# Editing an antibody Fv against an Imm40 family immunity protein

An arginine stands out on one helix of this site, with a glutamate a turn before it and a lysine right after it. Nearby lie hydrophobic helical residues and a loop. The target is an Imm40 family immunity protein from an uncultured Bacteroides species, possibly just one domain of it.

Target sequence: MDKLDRVDEIMLRNGISLTKEGLGAWGHNRINSLIAIAKLYNLKVPILGGDVCIMDDKGKFHLTYDNWYCNRNIDESSNDYAQRSCLAAESYIRKYHIEDKQGTILFILVLDIPHRTDFYKDYYNNY

Starting Fv: VH: EVQLVESGGGLVQPGGSLKLSCAASGFSLNNKWIHWVRQASGKGLEWVGRIENKLDNYATAYAASMRGRLTISRDDSKNTAFLQMNSLKSDDTAMYYCVIEHFNVFDQWGQGTLVTVSS VL: DIVMTQSPLSLSVTPGEPASISCRSSQSLDDGDTPGVLEWYLQKPGQSPQPLIYLISQRASGVPDRFSGSGSGTDFTLKIIRVEAEDAGTYYCMQRSDEASTFGQGTRLEIK

Computed backbone of the complex, before any changes:
């Protein structure tokens, strides 16, 4: 199974599809996001950042406009960047709080994988 | 070889202070969260506190029963963490473990260092 | 701090039989209000604890598939399908929140 197939399995597993919203992305609750990040870390897949949204009880998607990002440092190796960016994502997601929440908190991970730019292009074009 | 070794335990009188050390070898502490867990003889595990990594600004958290009496610190250049305990009581007598958190798991535990608080 | 309560506190099981250990939290874990997660650890006699389950249901590296974790809200369960002699020891649940972690009081598993 190639690396991209493994990434697709990780993102599909227990994800809530945002394709109906035109996003072409997966949302994961906190626990499933943390599981996904641990697996991406072992695959050395960098996480560029992510967005936080809320899915209401009718399945409607609402942006919180909360996000994080982790830029690659100058002269940072791909493996070091993958490691650091996964740790940054984990730290943000474990600590994330929103008061007076009105639904399910979902995290959208934005991955740095060469053959998936169309996936993230659809996501950004619809936001 | 990956090792995590606690030191600094011993006998201390009530009201006294003690500083425990946790030295890592064979791996870097830099991106790890470091926890202290204690266990009194014949009793269960009790989380004492933690110190987070540089990314998280070395934030600390402590068990409610221990707040105000402990300070956890680290020196990443020496690959070492510390637990400063003050105002020790007899019920602080326990084995103290240094524990490394790796992606939501306490997966590396030291052998422990014994602290005995007795007159 | 979140209080974790285990049941039973002691369990004696014939080899090959199932075992089930319950863990309850004083408030809900990771239901959107509390960013806590639930883990299980085994301490064998004379040893440091070792991880079994993290993130409620994920087996730690090297843990046999006879171990499984489940639960949500305040109620969590560790199950062993067929207990083996090497499973003897004390089992702890632990919650991890952004401020503090707490262990349950432990469940001693003996093999008949």
């Amino acid at each position: 199974m190639d690396k991209l197939d493994r990434v697709d399995e990780i993102m599909l597993r227990n994800g809530i599809s945002l394709t109906k919203e035109g996003l072409g992305a997966w949302g994961h609750n906190r626990i499933n996001s943390l599981i996904a990040i641990a697996k991406l870390y072992n695959l050395k897949v960098p996480i560029l950042g992510g967005d936080v949204c809320i899915m209401d009880d009718k399945g409607k998607f609402h942006l919180t406009y909360d996000n994080w990002y982790c830029n690659r440092n100058i002269d940072e190796s791909s493996n070091d960047y993958a490691q650091r960016s996964c740790l940054a994502a984990e730290s943000y997601i474990r600590k994330y709080h929103i008061e007076d929440k009105q639904g399910t908190i979902l995290f959208i991970l934005v991955l740095d994988i060469p053959h998936r730019t169309d996936f993230y292009k659809d996501y950004y074009n619809n936001y | 070889e990956v090792q995590l070794v606690e030191s600094g335990g011993g006998l201390v009188q009530p009201g006294g202070s003690l500083k425990l050390s946790c030295a890592a070898s064979g791996f870097s502490l830099n991106n790890k969260w470091i926890h202290w867990v204690r266990q009194a003889s014949g009793k269960g595990l009790e989380w004492v506190g933690r110190i987070e990594n540089k990314l998280d600004n070395y934030a600390t958290a402590y068990a409610a029963s221990m707040r105000g009496r402990l300070t956890i610190s680290r020196d990443d250049s020496k690959n070492t963490a510390f637990l400063q305990m003050n105002s020790l009581k007899s019920d602080d007598t326990a084995m103290y473990y240094c524990v490394i958190e790796h992606f939501n798991v306490f997966d590396q535990w030291g052998q422990g260092t014994l602290v005995t608080v007795s007159s | 701090d979140i209080v974790m309560t285990q049941s039973p506190l002691s369990l004696s099981v014939t080899p090959g039989e199932p075992a089930s250990i319950s863990c309850r939290s004083s408030q809900s874990l990771d239901d959107g209000d509390t960013p806590g997660v639930l883990e299980w650890y085994l301490q064998k006699p004379g040893q440091s604890p070792q991880p079994l389950i993290y993130l409620i249901s994920q087996r730690a590296s090297g843990v046999p598939d006879r171990f499984s974790g489940s639960g949500s809200g305040t109620d969590f369960t560790l199950k062993i399908i067929r207990v083996e002699a090497e499973d003897a020891g004390t089992y702890y649940c632990m919650q991890r929140s952004d401020e503090a972690s707490t262990f349950g009081q432990g469940t001693r598993l003996e093999i008949k």

Every structure and outcome here reflects how a structure prediction model sees the interface, and none is a measurement. H: and L: mark the binder's heavy and light chains, numbered sequentially, while unprefixed residues belong to the target. Each variant is built on and compared with the incumbent, the best design so far.

## L:Asp30Arg/L:Asp33Tyr/L:Leu55Met

L:Asp30 forms a salt bridge with Arg30, L:Asp33 grazes His97, and L:Leu55 rests on Leu34 and Ile35. The model finds this variant far less likely to bind and cannot place it reliably. Facing Arg30 with another arginine may contribute.

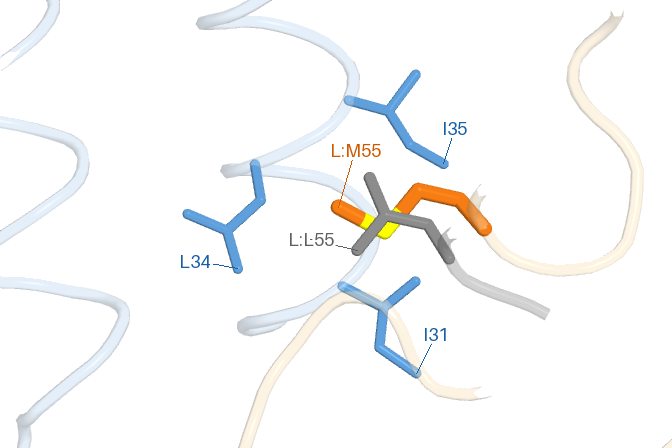
L:Leu55Met near Ile31, Leu34 and Ile35, with the old side chain gray, the new one orange and target residues blue. Dashes in these pictures mark polar contacts in a single prediction; only those that persist from model to model count as bonds in the text.

## H:Trp33Gln/H:Asp56Trp/L:Asp98Ser

H:Trp33 lies against Arg94 and Lys95, H:Asp56 hydrogen-bonds to Ser91 and pairs with Lys95, and L:Asp98 brushes Arg94, Lys95 and His97. Binding becomes much less likely, by the model, with no dependable pose. Glutamine probably cannot cover those long basic side chains as tryptophan does.

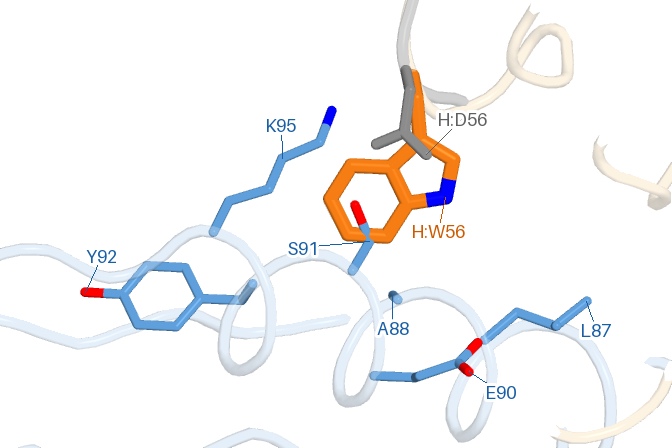
H:Asp56Trp, laid onto the incumbent's pose, near Ser91 and Lys95.

## H:Asn104Asp/L:Asp33Ser/L:Asp98Glu

H:Asn104 hydrogen-bonds to Glu90, while both aspartates sit at the interface's fringe. This variant is less likely to bind, by the model, and its placement is uncertain. Aspartate lacks asparagine's hydrogen-bond donor and would plausibly repel Glu90.

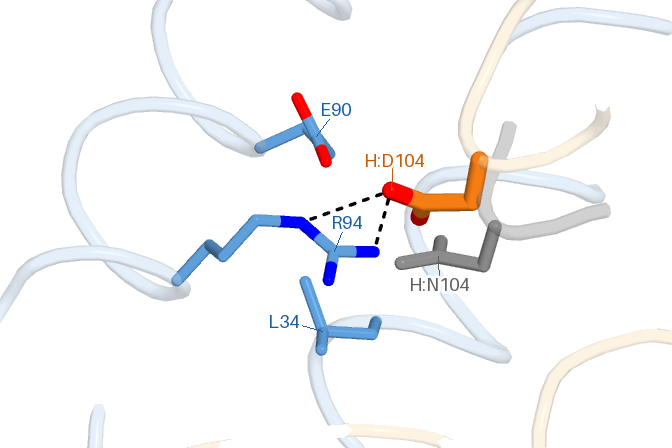
H:Asn104Asp near Glu90 and Arg94.

## H:Leu55Val/L:Asp33Leu

H:Leu55 contacts Ala88, and L:Asp33 only skims His97. Predicted chances of binding fall steeply. Valine may be too short to reach the helix, but without a trustworthy pose that is a guess.

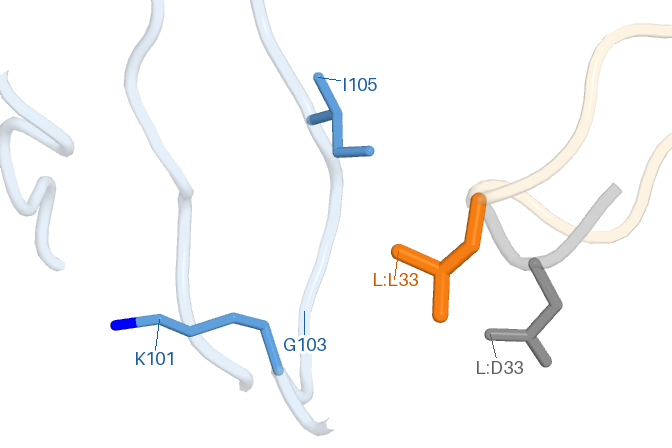
L:Asp33Leu near Lys101, Gly103 and Ile105.

## H:Leu55Glu/H:Asp56Ser

These CDR-H2 neighbors meet one helix, H:Leu55 at Ala88 and H:Asp56 at Ser91 and Lys95. The model rates binding far less likely and settles on no clear pose. Putting a charge in place of a nonpolar contact could be the cost.

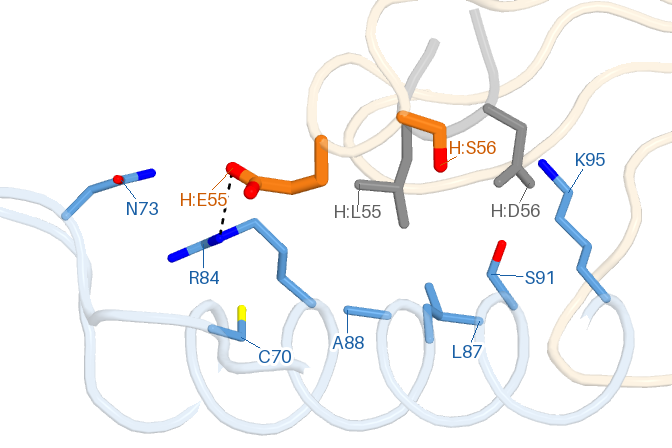
H:Leu55Glu/H:Asp56Ser near Ala88, Ser91 and Lys95.

## H:Phe103Leu/L:Ile56Met

H:Phe103 sits among Ala38, Tyr41, Cys86, Leu87 and Glu90, whereas L:Ile56 hardly reaches Ile31. The result is far more likely to bind, by the model, and becomes the incumbent.

H:Leu103 keeps just Ala38 and Tyr41, L:Met56 packs against Ile31, and H:His102 gains a hydrogen bond to Tyr41. Leucine may fit between the helices more comfortably, or methionine's reach may help. The two effects cannot be separated.

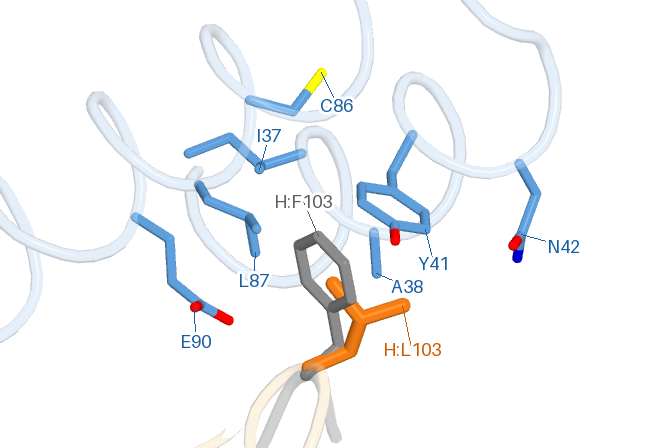
H:Phe103Leu among Ala38, Tyr41, Leu87 and Glu90.

## H:Trp33Ala/L:Asp33Pro/L:Gln58Leu

H:Trp33 covers Arg94 and Lys95, the backbone of L:Asp33 now hydrogen-bonds to His97, and L:Gln58 touches Ile35. By the model, binding is much less likely.

L:Leu58 still meets Ile35, but H:Ala33 and L:Pro33 hold no stable contact. H:Glu101 loses its salt bridge to Arg94, although L:Asp98 gains one. Removing the tryptophan again looks costly, with proline another suspect.

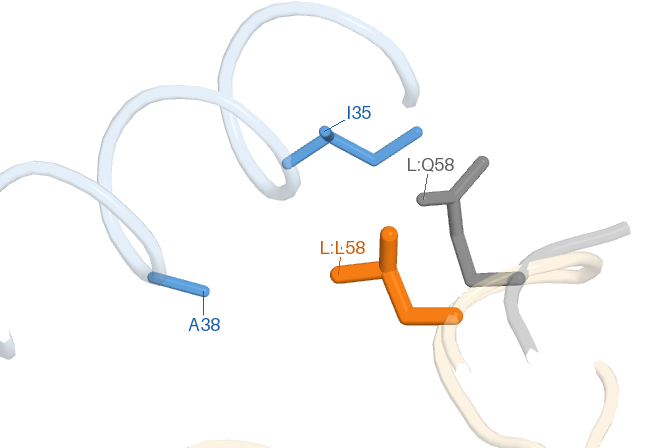
L:Gln58Leu near Ile35 and Ala38.

## H:His102Phe/L:Asp33Gln/L:Pro35Phe

H:His102 packs against and hydrogen-bonds to Tyr41, L:Asp33 holds His97 through its backbone, and L:Pro35 touches Arg30. The model judges this variant more likely to bind, so it takes over as incumbent.

H:Phe102 spans Tyr41 and Leu87, and L:Phe35 covers Arg30, Leu34 and Arg94. L:Gln33 hydrogen-bonds to Arg30 and the Gly103 backbone and touches Ile105. Broader aromatic packing plausibly helps. Meanwhile H:Leu55 shifts to Ser91, and H:Asp56 trades its Lys95 salt bridge for packing.

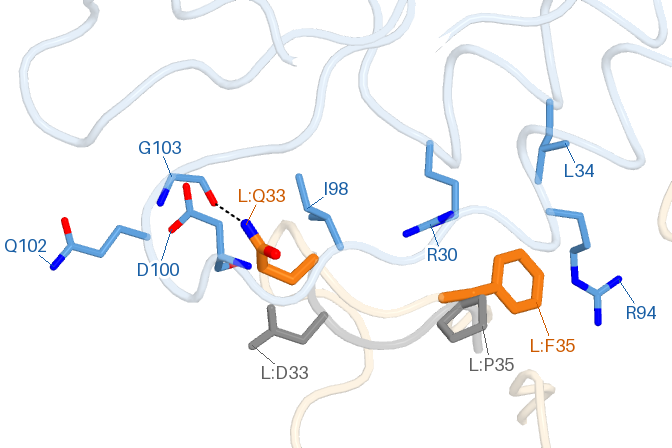
L:Asp33Gln/L:Pro35Phe near Arg30, Leu34, Arg94 and Gly103.

## H:Leu103Val/L:Phe35Leu

H:Leu103 rests on Ala38 and Tyr41, and L:Phe35 on Arg30, Leu34 and Arg94. The modelled likelihood of binding drops sharply.

Both replacements keep those partners, and L:Leu35 adds Ile31, so their contacts alone don't explain it. CDR-L1 does lose its hydrogen bonds to Gly103 and Ile105, and the smaller side chains may fill space less well.

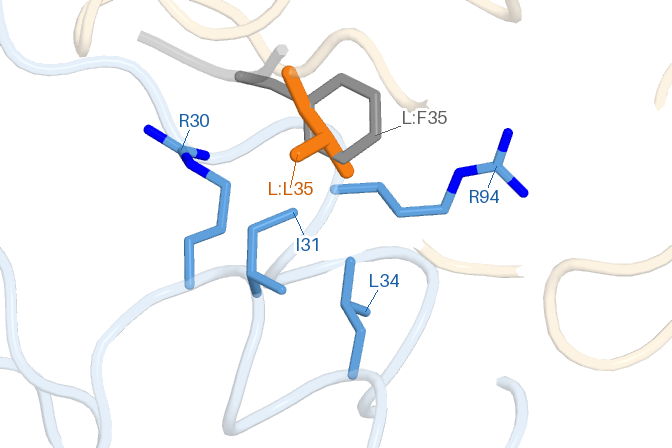
L:Phe35Leu near Arg30, Ile31, Leu34 and Arg94.

## H:Leu55Val/H:Phe102Leu/L:Phe35Ile

H:Leu55 touches Ser91, H:Phe102 bridges Tyr41 and Leu87, and L:Phe35 covers Leu34 and both arginines. Here the model sees a variant far less likely to bind.

H:Val55 and L:Ile35 make no lasting contact, and H:Leu102 retains only Tyr41. Shrinking these side chains apparently sacrifices too much packing.

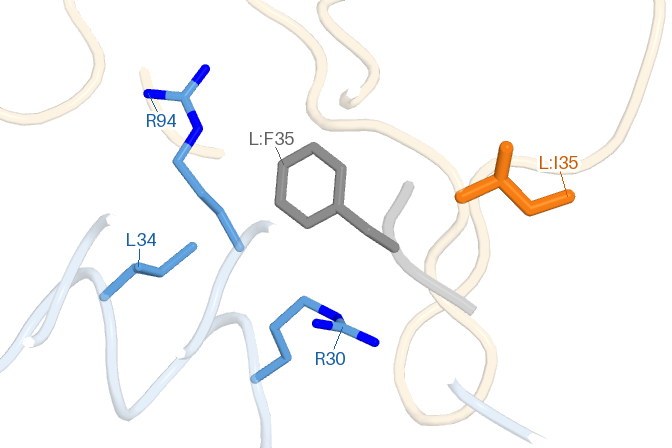
L:Phe35Ile near Arg30, Leu34 and Arg94.

## H:Asp56Tyr/L:Arg96Ile

H:Asp56 engages Ser91 and Lys95, while L:Arg96 sits close to the like-charged Arg94. Binding is about as likely as before, by the model, and the incumbent stays.

H:Tyr56 hydrogen-bonds to Glu90 and packs against Ser91 and Lys95. L:Ile96 removes the repulsion but scarcely touches Arg94. Lost CDR-L1 contacts with Gly103 and Ile105 may offset any gain.

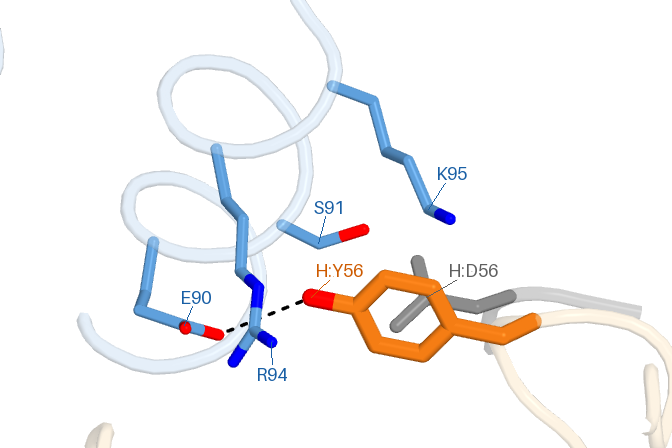
H:Asp56Tyr near Glu90, Ser91 and Lys95.

## L:Gly32Arg/L:Phe35Tyr

L:Gly32 shares a backbone hydrogen bond with Ile105, and L:Phe35 lies over Arg30, Leu34 and Arg94. Predicted odds of binding are essentially unchanged, so neither edit is kept.

L:Tyr35 preserves the ring's contacts, suggesting either aromatic fits. L:Arg32 merely brushes the target, and the hold on Gly103 and Ile105 loosens, so those contacts seem dispensable.

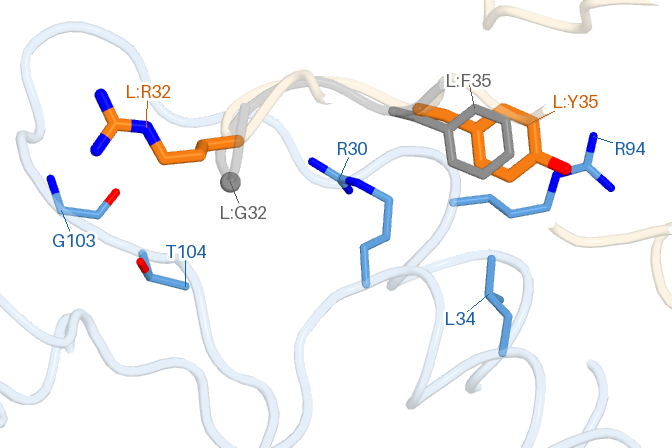
L:Gly32Arg/L:Phe35Tyr near Arg30, Leu34, Arg94 and Gly103.

## L:Phe35Tyr/L:Gly36Lys/L:Arg96Glu

L:Phe35 covers the same patch, L:Gly36 grazes Ile31, and L:Arg96 still faces Arg94. This combination is more likely to bind, by the model, and becomes the incumbent.

L:Glu96 forms a salt bridge with Arg94, L:Tyr35 keeps the ring's partners, and L:Lys36 has no consistent contact. Turning repulsion into attraction is the likeliest explanation, though no variant isolates it.

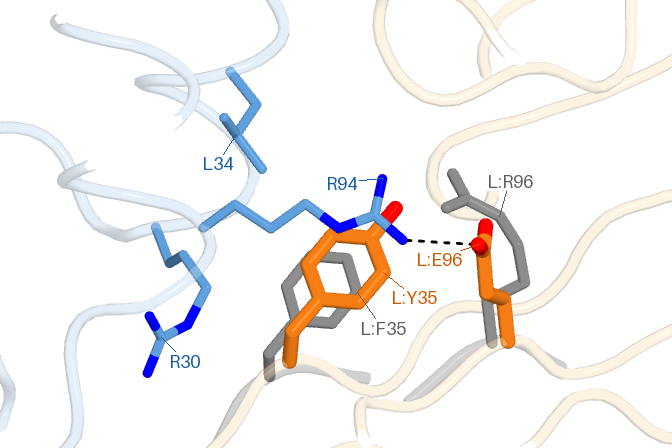
L:Phe35Tyr/L:Arg96Glu near Arg30, Leu34 and Arg94.

## H:Asp56Tyr/H:Phe102Leu/L:Gly32Thr

H:Asp56 meets Ser91 and Lys95, H:Phe102 meets Tyr41 and Leu87, and L:Gly32 now only skirts Arg30, Lys101 and Ile105. The model makes binding far less likely, leaving the incumbent in place.

H:Tyr56 hydrogen-bonds to the backbone of Ser91 and Tyr92, and L:Thr32 uses its backbone to bond with Arg30. H:Leu102 keeps only Leu87. Since H:Tyr56 appeared earlier without a net loss, suspicion falls on the leucine, which again fails to span both partners.

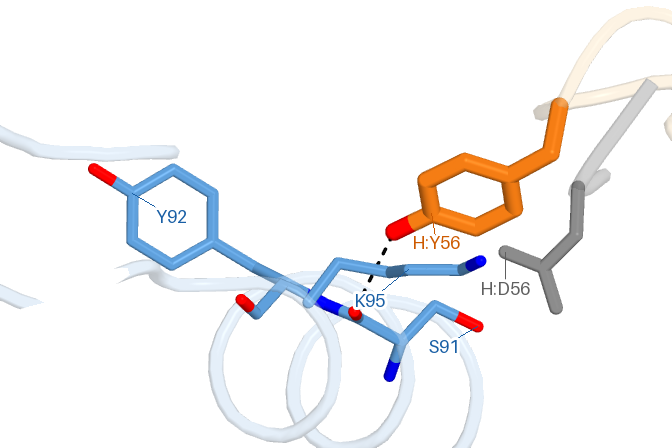
H:Asp56Tyr near Ser91, Tyr92 and Lys95.

## What this target wants

The best design carries H:His102Phe/H:Phe103Leu/L:Asp33Gln/L:Pro35Tyr/L:Gly36Lys/L:Ile56Met/L:Arg96Glu. By the model, it is far more likely to bind than the starting Fv, and its interface is confidently predicted.

Final sequence: VH: EVQLVESGGGLVQPGGSLKLSCAASGFSLNNKWIHWVRQASGKGLEWVGRIENKLDNYATAYAASMRGRLTISRDDSKNTAFLQMNSLKSDDTAMYYCVIEFLNVFDQWGQGTLVTVSS VL: DIVMTQSPLSLSVTPGEPASISCRSSQSLDDGQTYKVLEWYLQKPGQSPQPLIYLMSQRASGVPDRFSGSGSGTDFTLKIIRVEAEDAGTYYCMQESDEASTFGQGTRLEIK

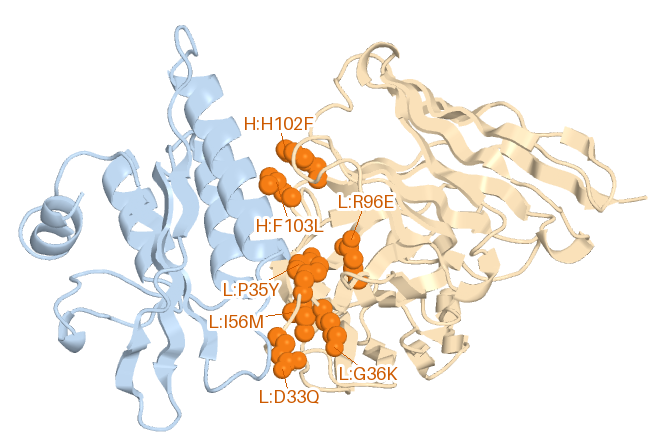
The final complex, with the target pale blue, the binder pale orange and side chains that differ from the start as orange spheres.

The predictions favor surrounding Arg94 with aromatics and acids: H:Trp33 and L:Tyr35 for packing, H:Glu101 and L:Glu96 for salt bridges. H:Glu52 pairs with neighboring Lys95, and Glu90 suits a neutral donor such as H:Asn104.

Elsewhere they favor well-fitted nonpolar side chains: H:Phe102 across Tyr41 and Leu87, H:Leu103 against Ala38 and Tyr41, H:Leu55 by Ser91, and L:Leu55 over Ile31, Leu34 and Ile35.

They argue against like charges facing Arg30, Glu90 or Arg94, against giving up the rings of H:Trp33, H:Phe102 or L:Tyr35, and against shortening either heavy-chain leucine to valine. Because edits always came in groups, each single-position preference remains an inference.